Researcher: What surface does the binder cover on this ACT domain-containing protein from Raineyella?

Modeller: A helix, the following loop and a strand, offering nonpolar side chains and exposed backbone. All structures and binding changes here are computed predictions, not observations.

Researcher: The target is: MTEQAADPSVPRSWVALVECLDQPGALMALASVFAERGVNFTSLATGALDGRPGAISLTFVATARQCQVLRRAAGRLTVVTSLVLRPFDHPGARAAGVVRMPPGIAFRPPAEVDVMWSGDSAAGQPVLVEGTLAAVAAVAAAAREAGALTIGTVISEVR

The starting design, a 64-residue minibinder, is: MSEDFDEFFEKLKKRLKKAKSKEERKEIVENYAQNFKIILEANGGETEEAKKEYEEFKKEARSL

Modelled complex:
């Protein structure tokens, strides 16, 4: 598929990184903006950044038309100081993850998935991964299938 | 936080007043409830308290 605009009426996955002045208020305001337009979050995470306003990362499924409306509505919220919104598979969306396996069980990211990784799960170490959001999500899915005890993922960047 | 929740719930009430059918009201409630659930999970995980808050939200929303 080219990077030209997809059919704006076909749902696809999106990722957003939101910076805000008032994280609890921003969470509830974003929830309202999305719900009013019939869009549910698929995932949401919060964090405080050293010396900076709060951060919210979220993913959702929406058409490109819905996404455009959401970008404008969320961007008008006074508590939101920065909003970057991209397709889920955009190369500027980066993530990191940690996978813990049962004792003695080896797990490695699938060879076809382009991530940086380390750790020897058979020796009891966590497997750490970094890459695009889509790549890290693929590793997480493979780890789940392989019987991972825990999988943690954080969206680290959306350019 | 309770002030932010009150605003969220007031927006739900306003949206429901504009709904034109029982089916639309149900969809609106489910959309707001799901987004509220995701926020509860992000803040406290799947605790019994979070489950109670989610169920209470749905009960109140359906009574509007």

Our first mutant is p.Gln34His, on the binder's second helix, where Gln34 rests against target Asn40. How does it look for binding?

Modeller: Very promising: predicted binding improves greatly. His34 keeps that contact and hydrogen-bonds to the backbone of target Phe41, probably anchoring the helix. Binder Tyr32 also reaches target Ser32. This becomes the working design.

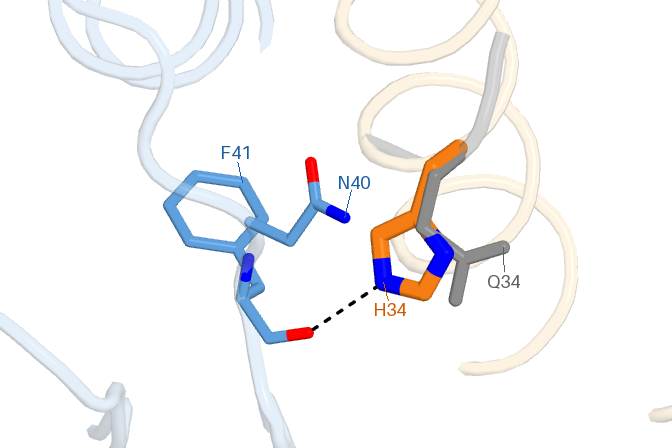
p.Gln34His beside target Asn40 and Phe41, with the old side chain gray, the new orange and target residues blue. In every panel, a dashed line is a polar contact in that particular model; only those that persist from model to model count as bonds in the text.

Researcher: Binder Tyr32 lies against target Ser32, Ala35 and Glu36. Does p.Tyr32Phe make the binder stickier?

Modeller: No, far less sticky in the prediction. No reliable pose emerges, so contacts cannot explain why losing the hydroxyl hurts in this setting.

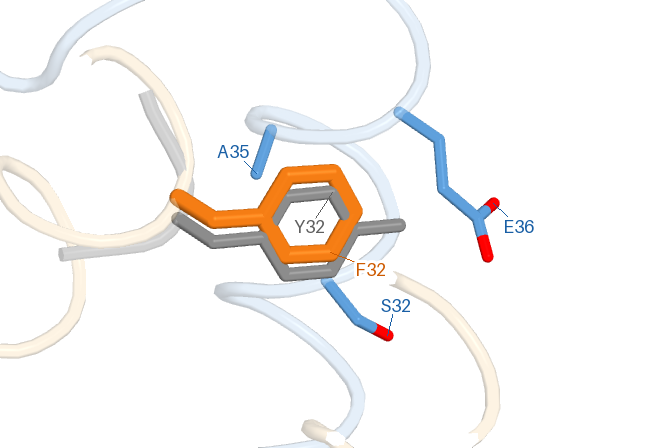
p.Tyr32Phe with target Ser32, Ala35 and Glu36.

Researcher: Binder Phe36 touches target Met28. Is p.Phe36Tyr harmful or helpful?

Modeller: Helpful, the model suggests, and it joins the working design. The ring still meets Met28, while binder Asn31 gains a hydrogen bond to target Asn40. The added hydroxyl has no evident partner, so the benefit may be indirect.

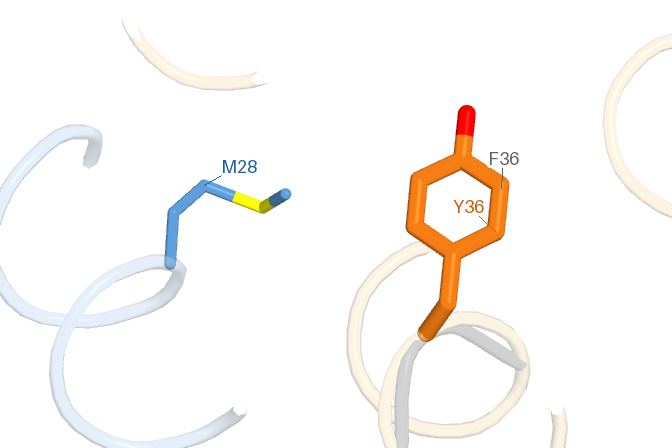
p.Phe36Tyr with target Met28.

Researcher: Glu7, on the binder's first helix, has no steady target contact. Does p.Glu7Tyr improve complementarity?

Modeller: No, predicted binding worsens. Tyr7 reaches target Met28 and Ala29, but binder Asn31 loses target Ala35 and its bond to Asn40. The new ring may shift the binder at the expense of existing contacts.

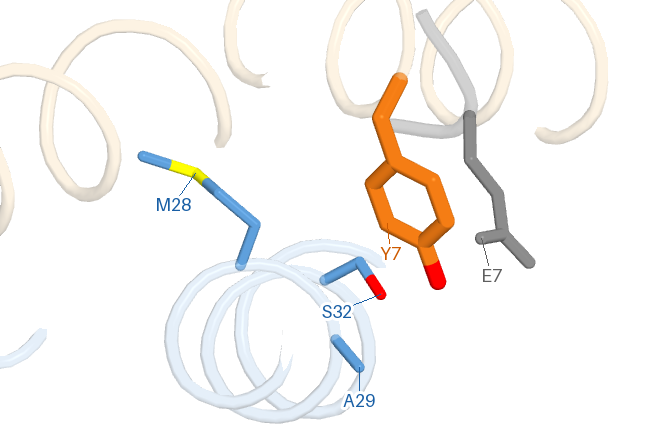
p.Glu7Tyr with target Met28, Ala29 and Ser32.

Researcher: Binder Ile39 sits against target Leu27 and Met28. How does p.Ile39Ala look?

Modeller: Poor; computed binding deteriorates. Ala39 retains only Leu27. New contacts elsewhere, including binder Asn43 with target Pro24 and Leu27, apparently cannot offset the lost packing in this background.

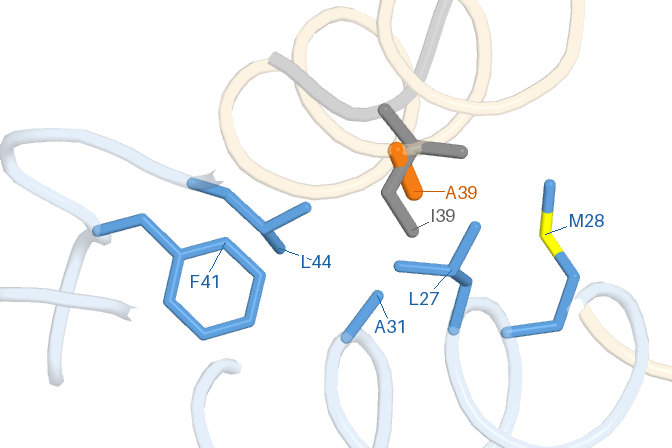
p.Ile39Ala with target Leu27, Met28, Ala31, Phe41 and Leu44.

Researcher: Binder Lys11 touches target Ser32. Does p.Lys11Glu make it stickier?

Modeller: No, it is predicted to be less sticky. Glu11 puts negative charge near target Glu36, which likely repels it, and binder Asn31 loses its bond to target Asn40.

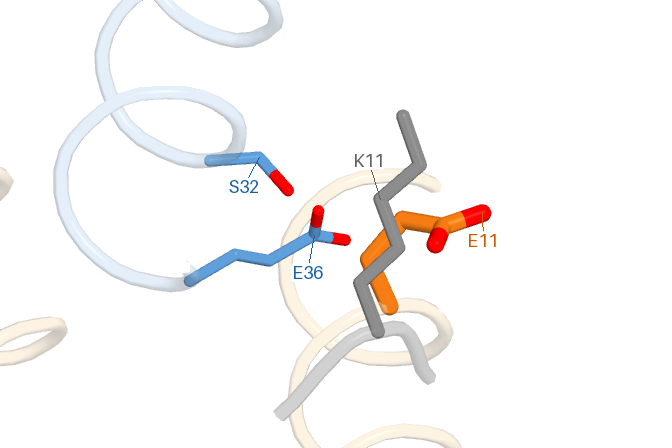
p.Lys11Glu with target Ser32 and Glu36.

Researcher: Binder His34 contacts target Asn40 and bonds to the Phe41 backbone. Is p.His34Arg harmful or helpful?

Modeller: Very harmful, by the prediction. Arg34 keeps Asn40 but lacks the backbone bond, as glutamine did. Binder Asn31 and Asn35 gain bonds to target Asn40, yet these seem no substitute for a well-placed histidine.

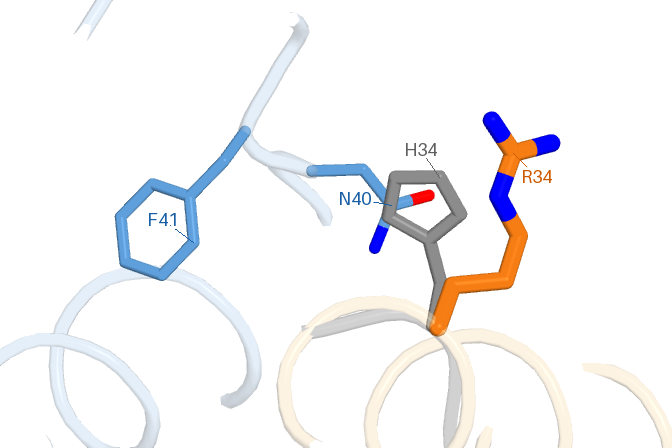
p.His34Arg with target Asn40 and Phe41.

Researcher: Binder Ile38 covers Phe41 and Leu44, along the target's loop and strand. Does p.Ile38Met improve complementarity?

Modeller: Yes, modelled binding improves, and the working design takes it. Met38 keeps both contacts and adds target Ser43, while binder Phe5 reaches target Met28. A longer, flexible nonpolar chain probably follows the strand better.

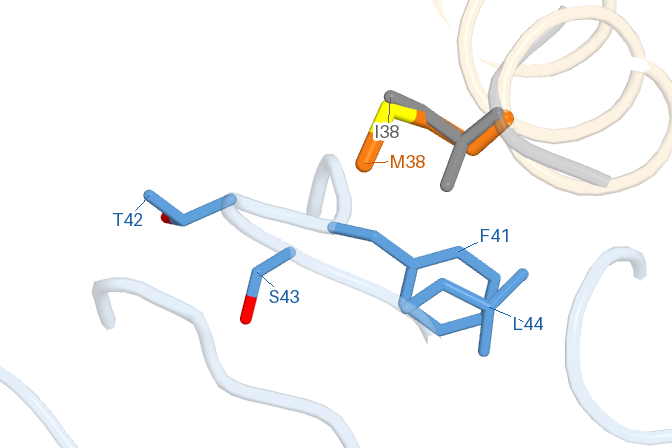
p.Ile38Met with target Phe41, Thr42, Ser43 and Leu44.

Researcher: Binder Asp4 touches target Met28 and bonds to the Gly25 backbone, but lies near the like-charged Asp22. How does p.Asp4Phe look?

Modeller: Very poor; predicted binding deteriorates sharply. Phe4 keeps Met28 and removes the repulsion, but loses the hydrogen bond. Binder Phe5, Asn31 and Tyr32 also lose contacts, suggesting that the bulky ring unsettles the wider interface.

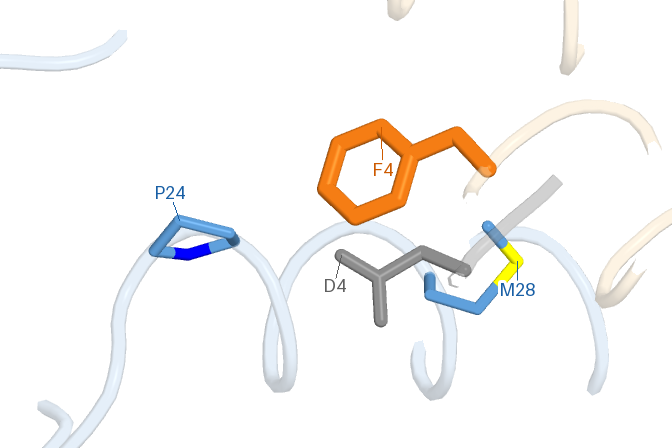
p.Asp4Phe with target Pro24 and Met28, the old binder laid onto the new pose.

Researcher: Binder Asn43 only grazes target Leu27. Does p.Asn43Leu make it stickier?

Modeller: No, less sticky in the model. Leu43 does settle against Leu27, a reasonable nonpolar pairing, so the contacts leave the decline unexplained.

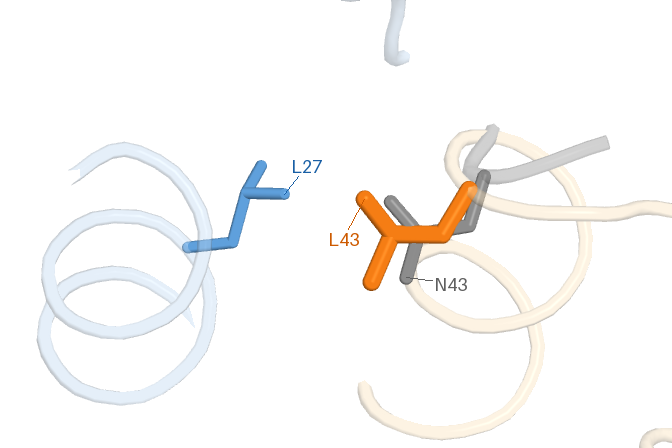
p.Asn43Leu with target Leu27.

Researcher: Binder Tyr36 leans on target Met28. Is p.Tyr36Met harmful or helpful?

Modeller: Strongly harmful, the prediction says. Met36 still touches Met28, but hydrogen bonds vanish between binder Arg15 and the target Glu36 backbone, and between binder Asn31 and target Asn40. Tyrosine may hold the binder in register better than a flexible chain.

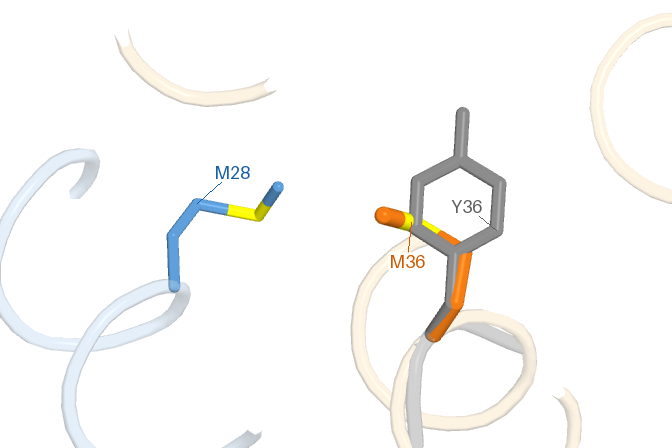
p.Tyr36Met with target Met28.

Researcher: Binder Met38 spans target Phe41, Ser43 and Leu44. Does p.Met38His improve complementarity?

Modeller: No, computed binding worsens greatly. His38 keeps these contacts and even bonds to the Phe41 backbone, but binder Arg15 loses its bond to target Glu36, and binder Tyr32 leaves target Ser32. A rigid, polar ring probably suits this greasy patch less than methionine or isoleucine.

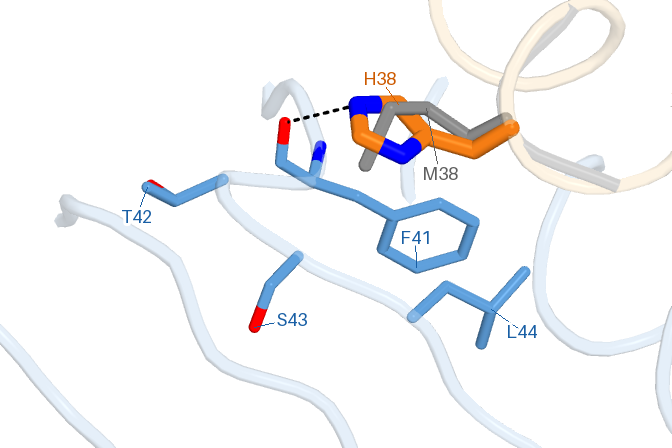
p.Met38His with target Phe41, Thr42, Ser43 and Leu44.

Researcher: Now p.Phe8Met/p.Tyr32Phe/p.Ala33Thr/p.Ile39Ala. Binder Phe8 touches target Met28, Ala31 and Ser32; binder Tyr32 touches target Ser32, Ala35 and Glu36. Binder Ala33 has no steady contact, and Ile39 meets target Leu27, Met28 and Ala31. How does this mutant look?

Modeller: Promising: predicted binding improves, and all four edits enter the working design. Met8 and Ala39 give up target Ala31, Phe32 keeps tyrosine's partners, and Thr33 makes no steady contact. Binder Lys11 bonds to target Ser32, and binder Leu40 and Ala42 reach target Met28 and Leu27 respectively, though binder Phe5 loses Met28.

Smaller side chains may let the helices settle differently. No single edit can take the credit, and p.Tyr32Phe and p.Ile39Ala each hurt alone in earlier designs, so context evidently matters.

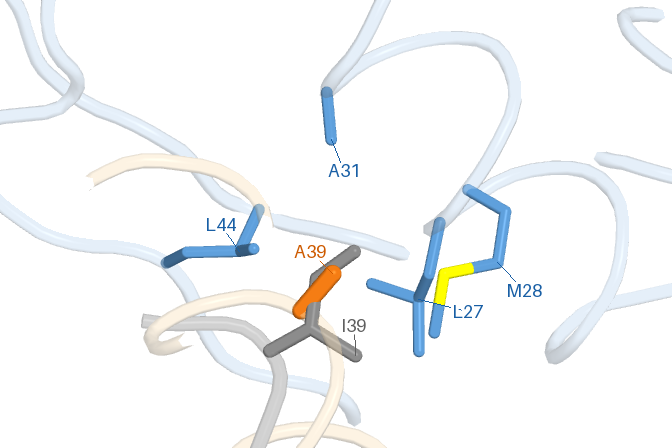
p.Ile39Ala, one of the combined edits, with target Leu27, Met28, Ala31 and Leu44.

Researcher: Binder Asn31 touches target Ala35 and Gly38 and bonds to Asn40. Does p.Asn31Glu make it stickier?

Modeller: No, much less sticky, as modelled. Glu31 keeps only Gly38, and binder Ala42 loses a backbone bond to target Thr46. Despite a new salt bridge from binder Lys11 to target Glu36, the longer, charged side chain seems to fit the loop badly.

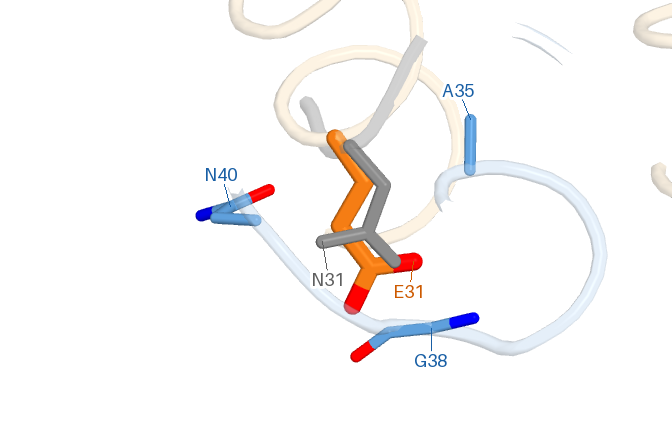
p.Asn31Glu with target Ala35, Gly38 and Asn40.

Researcher: Binder Asn35 bonds to the backbone of target Ala31, Val39 and Phe41, and nestles against Ala31 and Phe41. Is p.Asn35Lys harmful or helpful?

Modeller: It is predicted to be very harmful, and no dependable pose remains. Asparagine's compact amide both donates and accepts hydrogen bonds, which long, charged lysine presumably cannot reproduce here.

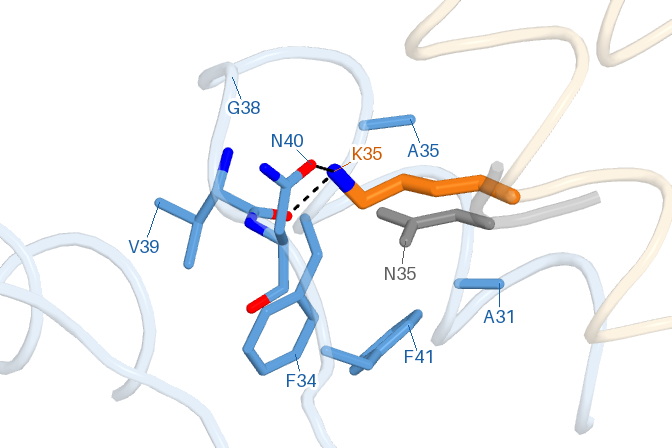
p.Asn35Lys with target Ala31, Phe34, Ala35 and Gly38 through Phe41.

Researcher: Binder Asn43 now touches target Pro24 and Leu27. Does p.Asn43Arg improve complementarity?

Modeller: No, predicted binding is about unchanged, so Asn43 stays. Arg43 keeps Pro24 and drops Leu27, suggesting that touching Leu27 from here counts for little.

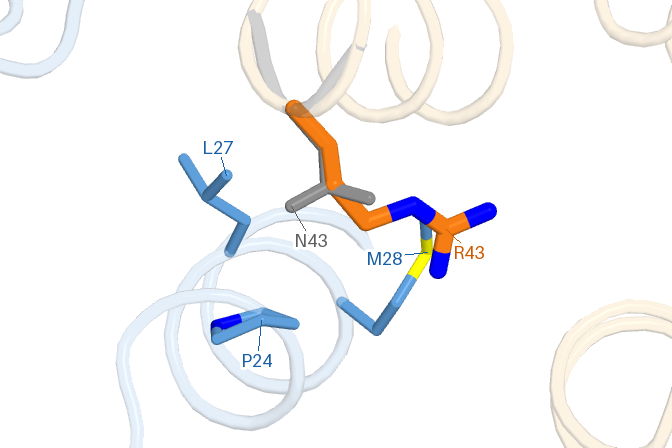
p.Asn43Arg with target Pro24, Leu27 and Met28.

Researcher: Back to binder Asn35 and its bonds to the target backbone. How does p.Asn35Val look?

Modeller: Very poor; modelled binding falls steeply. Val35 fits against target Ala31, Ala35 and Phe41, but its side chain cannot hydrogen-bond. Binder Arg15 also loses target Glu36, although binder Lys11 pairs with it. As with lysine, the missing amide is the likely cause.

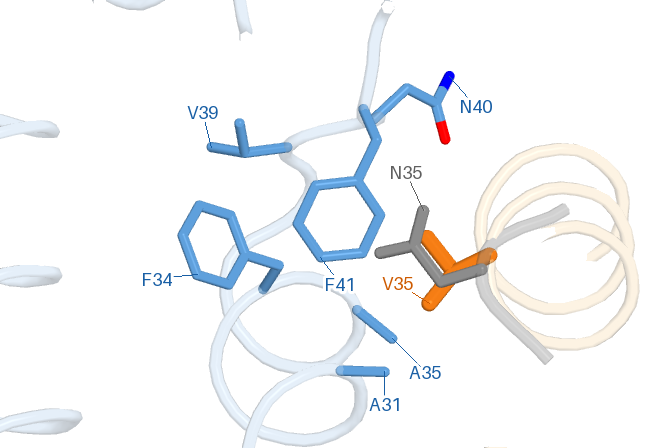
p.Asn35Val with target Ala31, Phe34, Ala35 and Val39 through Phe41.

Researcher: Which design comes out best overall?

Modeller: The working design, carrying p.Phe8Met/p.Tyr32Phe/p.Ala33Thr/p.Gln34His/p.Phe36Tyr/p.Ile38Met/p.Ile39Ala. It is predicted to bind far better than the start, with a confidently modelled interface.

Its sequence is: MSEDFDEMFEKLKKRLKKAKSKEERKEIVENFTHNYKMALEANGGETEEAKKEYEEFKKEARSL

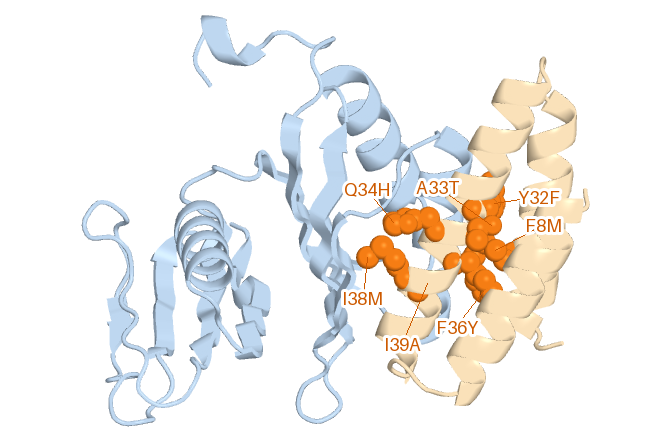
The final complex, with the target pale blue, the binder pale orange and side chains differing from the start as orange spheres.

Researcher: So what does this target want from a binder?

Modeller: The predictions favor precise hydrogen bonding around its loop: binder Asn35 and His34 to the backbone, and Asn31 to target Asn40. Around that, they favor flexible, nonpolar binder Met38 along the strand and aromatic Tyr36 on target Met28. On the binder's first helix, Lys11 and Arg15 suit target Ser32 and Glu36. Binder Met8, Phe32 and Ala39 cover the target helix, but are supported only as a set with Thr33.

The predictions disfavor acids at binder positions 11 and 31, the bulky rings tried at 4 and 7, arginine at 34, histidine at 38, leucine at 43, and either replacement for Asn35. An added contact often fails to help, especially when established hydrogen bonds are lost with it.